The binder covers one face of a YCII-related domain-containing protein from Bacillota: a helix, the loops near it and several neighbouring strands. The binder is a nanobody, numbered sequentially along its chain rather than by an antibody scheme. All structures and binding effects described here are computed, not measured.

Target sequence: MLFMLIVKASKNSEAGNLPPVELMQAMTQFNENLVQAGVRIMARGLHPSSNALRISYPIAGGEPVIMEGPFSEPKDLIAGFILIDVQSKEEAVYWAKRMPDPQGYGEGEIELRQVF

Starting nanobody: QVQLQESGGGLVQAGGSLRLSCAASGHSISSYIMGWFRQAPGKEREFVGAIWYSGGTTSYADSVKDRFTISRDNAKNTVYLEMNNLKPEDTAVYYCAALRGLFGVVKLEEDYHYWGQGTQVTVSS

Structure prediction before any mutation:
Amino acid sequence: MLFMLIVKASKNSEAGNLPPVELMQAMTQFNENLVQAGVRIMARGLHPSSNALRISYPIAGGEPVIMEGPFSEPKDLIAGFILIDVQSKEEAVYWAKRMPDPQGYGEGEIELRQVF
Amino acid sequence: QVQLQESGGGLVQAGGSLRLSCAASGHSISSYIMGWFRQAPGKEREFVGAIWYSGGTTSYADSVKDRFTISRDNAKNTVYLEMNNLKPEDTAVYYCAALRGLFGVVKLEEDYHYWGQGTQVTVSS
Repeated sequence: MLFMLIVKASKNSEAGNLPPVELMQAMTQFNENLVQAGVRIMARGLHPSSNALRISYPIAGGEPVIMEGPFSEPKDLIAGFILIDVQSKEEAVYWAKRMPDPQGYGEGEIELRQVF
Repeated sequence: QVQLQESGGGLVQAGGSLRLSCAASGHSISSYIMGWFRQAPGKEREFVGAIWYSGGTTSYADSVKDRFTISRDNAKNTVYLEMNNLKPEDTAVYYCAALRGLFGVVKLEEDYHYWGQGTQVTVSS
């Protein structure tokens, strides 16, 4: 079963500010644990939204609207993701609960989503 | 973008020592785990070692433990590989690489984002 651990963006990650070094080391160890368990498919961080485009379709059948970043709503943005292949939803939740705070500063949020 | 350039490679006799440098430009390496990899002729590229952000934590391949030392100078934006007691089997092209550790594993070359061009080290008997 495929699940995605989605790391939400924050004001600090959008500004290019690093998490505390202890959290960065804990995240490295977490990724090593996923690989050791044989469940990690891939993982990537994303550039801040200043390097991004949004393409919206506000009118059915109309022209798309292109907006260049940066964008102001960090919790609507993704800072990175980890794709895992696990035996059950319970296993996916087990790994999600073990993820360290990936942002720090009281700003961390992750979302667990099943992938088709 | 981080741009990496290795230097200090060359020919050395077995039992000798060599120091490699990896100069970074474009961005500070202070936010990156810095890794060293090597590729011998006809072989896959292999992990040599890595050094965490402030230099307090290192990891080494078993084949180079106690002979190789990684250090970093974030103020000079440079990482170093000191190689002692060199053996003919250490002959390879040596690469430095940068990893943003939030989403990566230090031993996996596919997790590294930026790579140097490499520097040749040749160890003669």

Each step modifies the best design so far, initially this nanobody, and is compared with it. Substitutions are always in the binder.

## Step 1: S31M

Q: What does S31M do in CDR1?

A: Predicted binding is about the same, so S31 stays. The serine only grazes target L18, whereas methionine packs against it, and binder F103 gains contact with target I82. This extra packing apparently adds little.

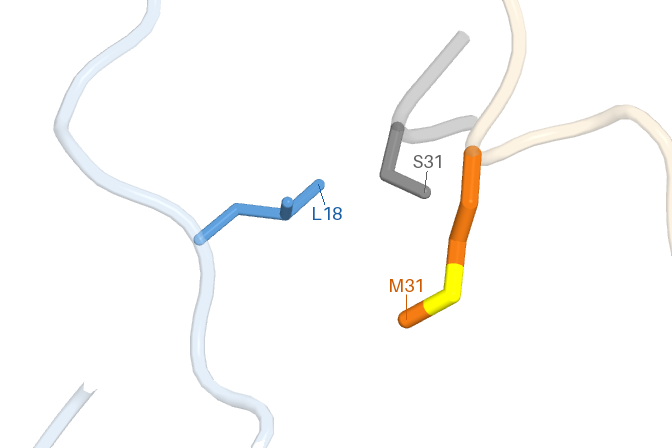
S31M beside target L18, with the old side chain in gray, the new one in orange and the target in blue, as in all close-ups. These views use one predicted model apiece and draw its polar contacts as dashes; the text follows the consensus of the predictions, so the two can differ.

## Step 2: F103N

Q: How does F103N in CDR3 affect binding?

A: The variant is expected to be a weaker binder and is dropped. F103 lies against target V7, A43, R44, G45, G80 and F81, a largely nonpolar strand surface. Asparagine keeps the backbone hydrogen bond to target R40 and adds one to the R44 backbone, but packs only against A43 and R44. Binder L102 also loses target M27. The new bond probably cannot pay for leaving the hydrophobic patch uncovered.

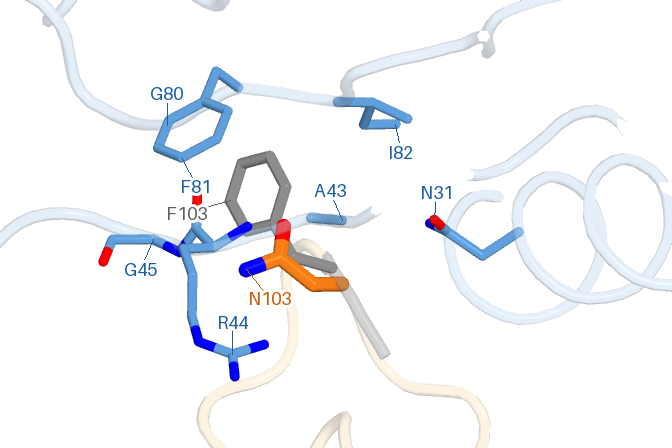
F103N with target N31, A43, R44, G45, G80, F81 and I82.

## Step 3: V106L

Q: What follows from V106L, also in CDR3?

A: A stronger binder is expected, and this becomes the best design so far. Valine hardly reaches T28 on the target helix, while the longer leucine rests against it. Binder F103 also picks up target I82. The added carbon plausibly closes a small gap.

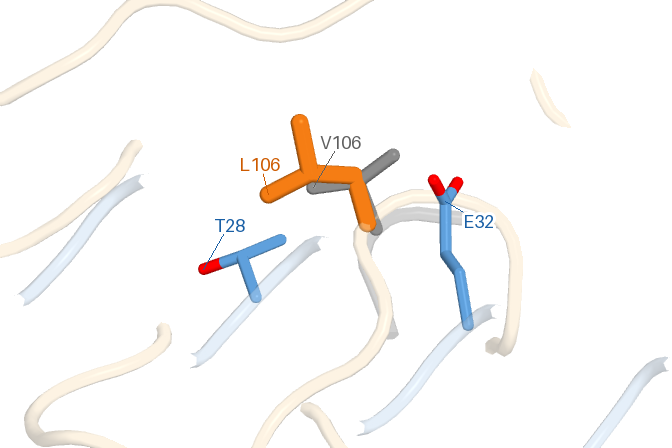
V106L with target T28 and E32.

## Step 4: G101F+L102N+F103N+L108V

Q: How does CDR3 respond to G101F+L102N+F103N+L108V?

A: We expect a much weaker binder, and the set is discarded. F101 packs against target P19 and M24, where glycine only brushed M24. However, N102 gives up leucine's packing on target P19, M24, M27 and P102, along with its backbone hydrogen bond to N31. N103 keeps only target R44, and V108 loses target V35. Lost hydrophobic contact is the likely cause. F103N was harmful alone, but the damage cannot be apportioned here.

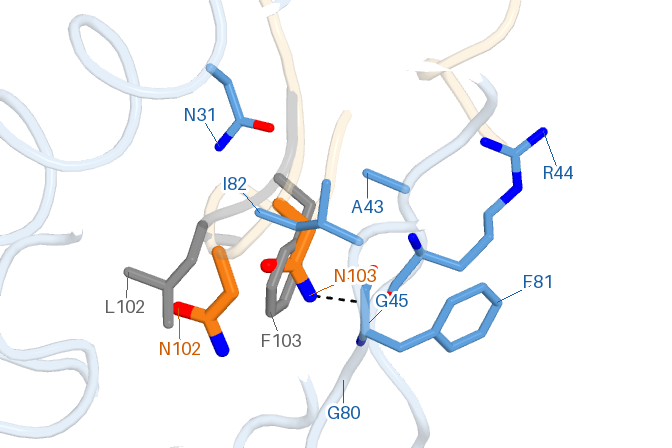
F103N and L102N with target N31, A43, R44, G45, G80, F81 and I82.

## Step 5: G104P

Q: What is the effect of G104P in CDR3?

A: This is expected to be a weaker binder, so G104 remains. Glycine lightly touches target T28, N31 and R40. Proline packs against target M24 and makes a backbone hydrogen bond to T28, but its neighbours shift. Binder F103 gains target M27 and M99, while L102 gains A79 but loses M24, M27 and its bond to N31. The rigid ring probably forces a less favorable loop shape.

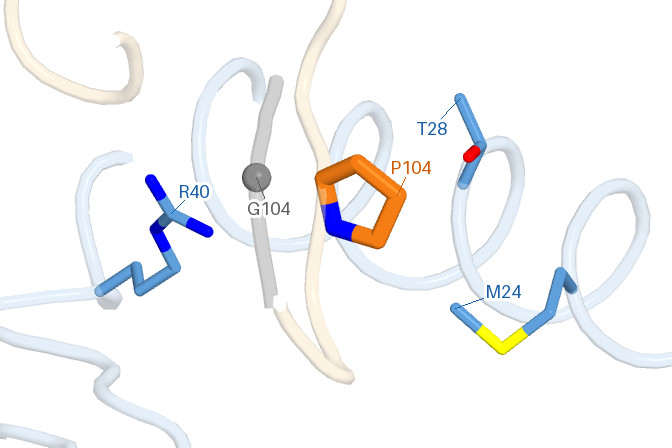
G104P with target M24, T28 and R40.

## Step 6: W52R

Q: What happens with W52R in CDR2?

A: A weaker binder is predicted, and arginine is not kept. Tryptophan covers M24, Q25 and T28 on the target helix. Arginine trades that packing for a salt bridge with target E32, and binder Y53 loses target L18. Binder R100 gains L18 and D111 pairs with target R44, yet these contacts seem a poor replacement for an aromatic ring on the helix.

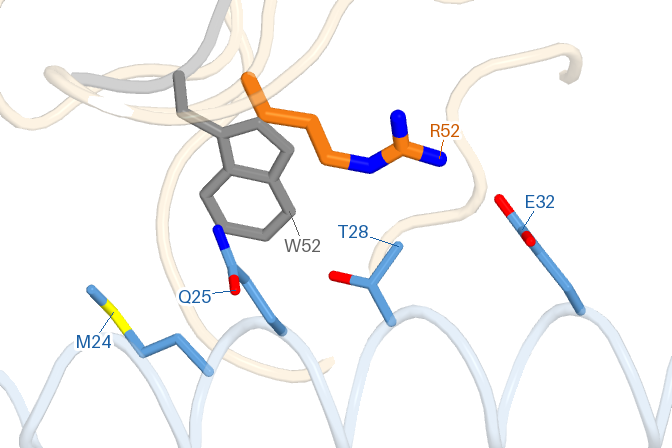
W52R with target M24, Q25, T28 and E32.

## Step 7: V105K

Q: How does V105K fare in CDR3?

A: It is expected to be a far weaker binder and is set aside. Valine sits against target N31 and E32. Lysine might seem a natural partner for E32, but the complex cannot be modelled with confidence, so no contacts explain the result. The long side chain may simply not fit.

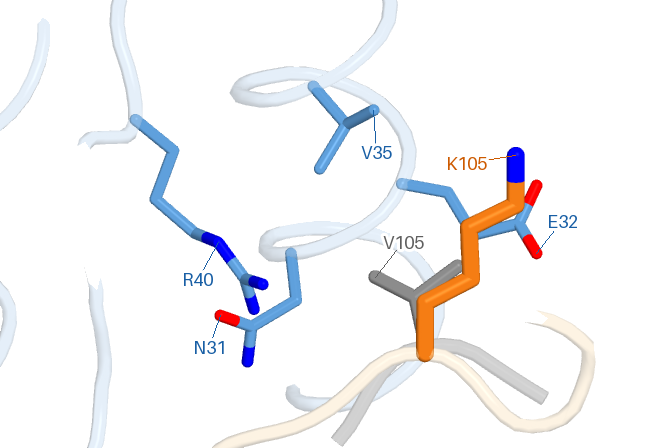
V105K with target N31, E32, V35 and R40.

## Step 8: V105L

Q: And V105L at the same position?

A: Here too the prediction is a far weaker binder, so V105 stays. Leucine keeps target N31 and E32 and reaches V35 and R40, while binder D111 gains a salt bridge with target R44. But binder L108 loses V35, and F103 loses target F81. Both variants suggest a tight site where extra length displaces neighbours.

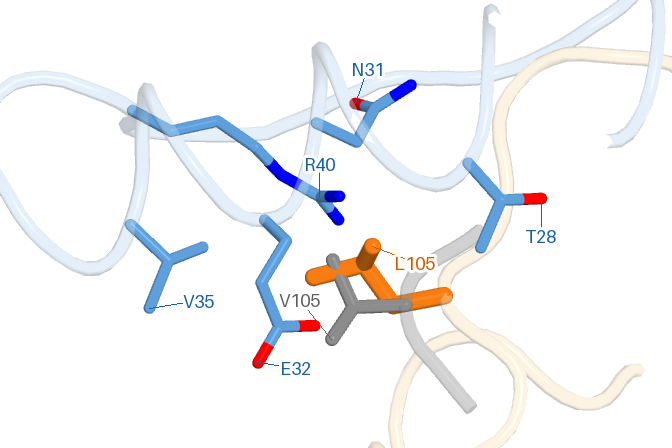
V105L with target T28, N31, E32, V35 and R40.

## Step 9: L106Y

Q: What does L106Y do in CDR3?

A: The result is expected to be a weaker binder, and L106 is retained. Both side chains pack against target T28. With tyrosine, binder S31 gains target L18, but L102 loses target P102, and F103 loses F81 and its backbone bond to R40. Leucine seems to fill a space that valine underfills and tyrosine crowds.

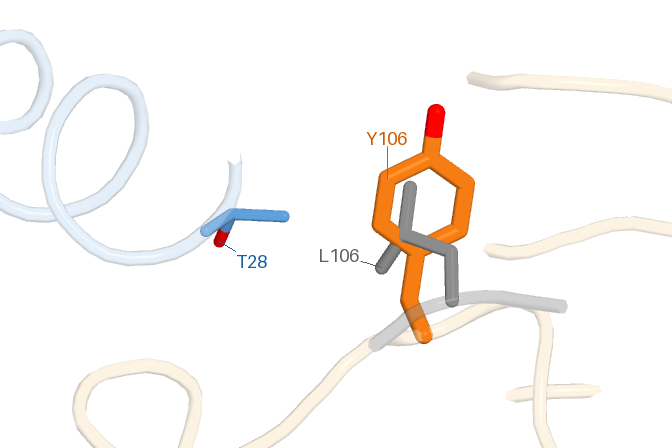
L106Y with target T28.

## Step 10: D111K

Q: What comes of the CDR3 charge reversal D111K?

A: A much weaker binder is expected, so D111 stays. Aspartate forms a salt bridge with target R40. Lysine hydrogen-bonds to the backbone of target A43 but puts a positive charge near both R40 and R44. Contacts shift as far away as CDR2, and binder F103 loses target F81. Replacing attraction with repulsion is the likely cause.

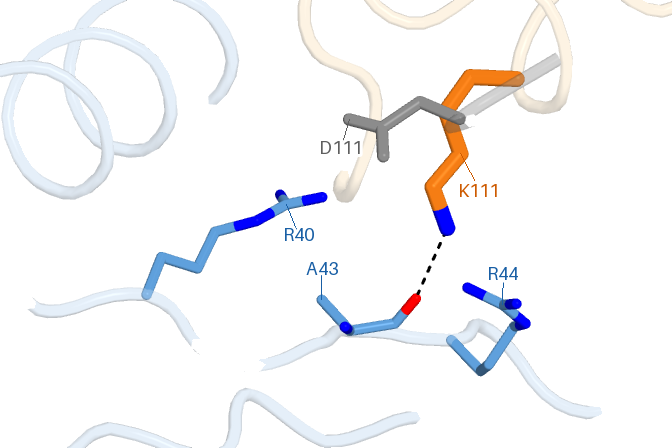
D111K with target R40, A43 and R44.

## Step 11: W52Y

Q: How does W52Y in CDR2 compare?

A: It is expected to be a stronger binder and becomes the best design so far. Tryptophan packs against target M24, Q25 and T28. Tyrosine keeps M24 and Q25, adds V21 and hydrogen-bonds to T28. Binder I33 gains target M24, T57 packs against Q25, and Y53 bonds to the P19 backbone. The smaller ring with its hydroxyl seems to let CDR2 settle closer to the helix.

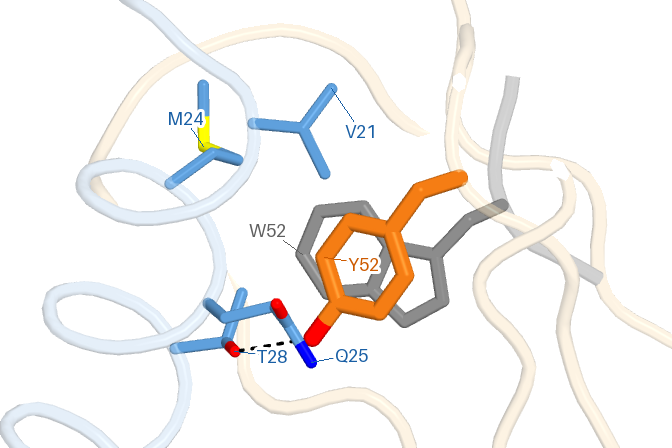
W52Y with target V21, M24, Q25 and T28.

## Step 12: S54D

Q: What does S54D change in CDR2?

A: An equally strong binder is expected, more or less, so S54 remains. Serine skims target V21 and aspartate packs against it, but a carboxylate probably gains little from a nonpolar neighbour.

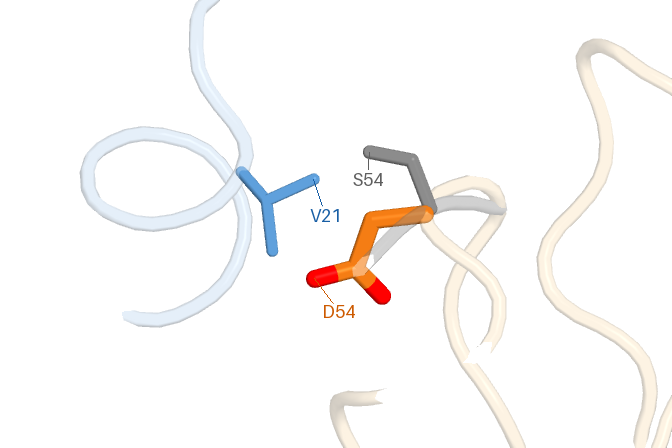
S54D with target V21.

## Step 13: S54D+L102I+F103G+E109P

Q: What results from S54D+L102I+F103G+E109P, across CDR2 and CDR3?

A: The prediction is a stronger binder, and all four substitutions are carried forward. L102 lay against target M24, M27 and P102. I102 instead covers target V7, G80, F81 and I82, much of the patch F103 occupied, and keeps the backbone bond to N31. G103 retains only its backbone bond to target R40. D54 packs against target V21, position 109 has no steady contact before or after, and binder I33 loses target M24.

Glycine plausibly makes room for isoleucine to take over the patch, which step 2 left uncovered. Still, no single substitution can be credited, and S54D alone made no clear difference.

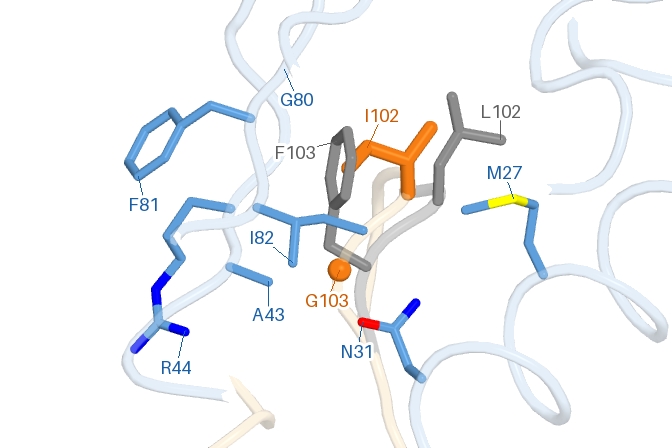
L102I and F103G with target M27, N31, A43, R44, G80, F81 and I82.

## Step 14: I102V

Q: What is the outcome of I102V in CDR3?

A: Predicted strength hardly changes, and I102 stays. Valine keeps target V7, G80 and the backbone bond to N31, but no longer reaches F81 or I82. The contacts do not explain why this loss costs so little.

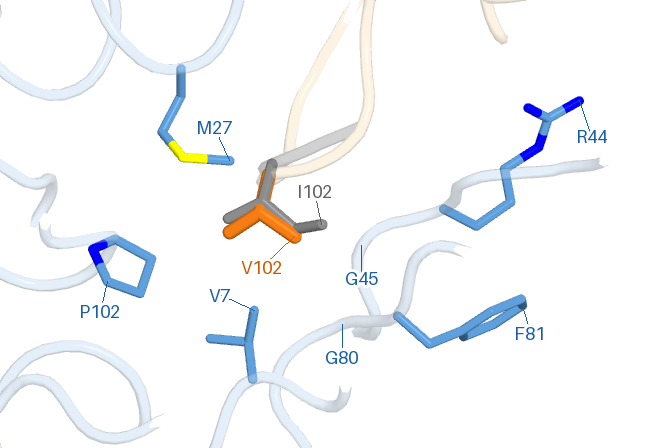
I102V with target V7, M27, R44, G45, G80, F81 and P102.

## Step 15: S30N

Q: How does S30N fare in CDR1?

A: It is expected to bind about as well, so S30 is kept. Serine and asparagine both just brush target L18, leaving the interface essentially unchanged.

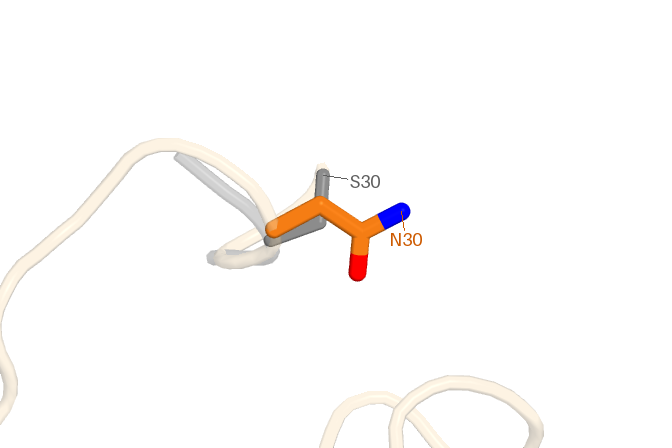
S30N, with no target residue close enough to be drawn.

## What this target wants

The best design overall comes from step 13 and carries W52Y+S54D+L102I+F103G+V106L+E109P. It is expected to be a far stronger binder than the starting nanobody, and its interface is modelled with confidence.

Final sequence: QVQLQESGGGLVQAGGSLRLSCAASGHSISSYIMGWFRQAPGKEREFVGAIYYDGGTTSYADSVKDRFTISRDNAKNTVYLEMNNLKPEDTAVYYCAALRGIGGVLKLPEDYHYWGQGTQVTVSS

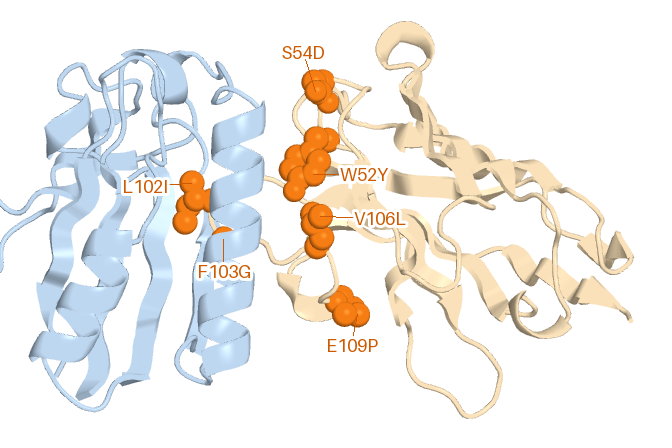
The final complex, with the target in pale blue, the binder in pale orange and side chains that differ from the start as orange spheres.

The predictions favor a hydrophobic side chain on the target's strand patch around V7 and G80, supplied by binder F103 or, in the final combination, by isoleucine or valine at 102 beside G103. The binder backbone at 102 and 103 bonds to target N31 and R40.

Along the target helix, they favor tyrosine at binder position 52, where it bonds to T28, with compact valine at 105 and leucine at 106. Binder L108 covers target V35 and Y53 covers L18, V21 and M24, though neither was varied alone. Binder D111 supplies a negative charge for target R40, and K107, never varied, pairs with E32.

The predictions argue against leaving the strand patch bare, arginine at binder position 52, proline at 104, longer side chains at 105, tyrosine at 106 and positive charge at 111. The substitutions tried singly at 30, 31 and 54 make little predicted difference.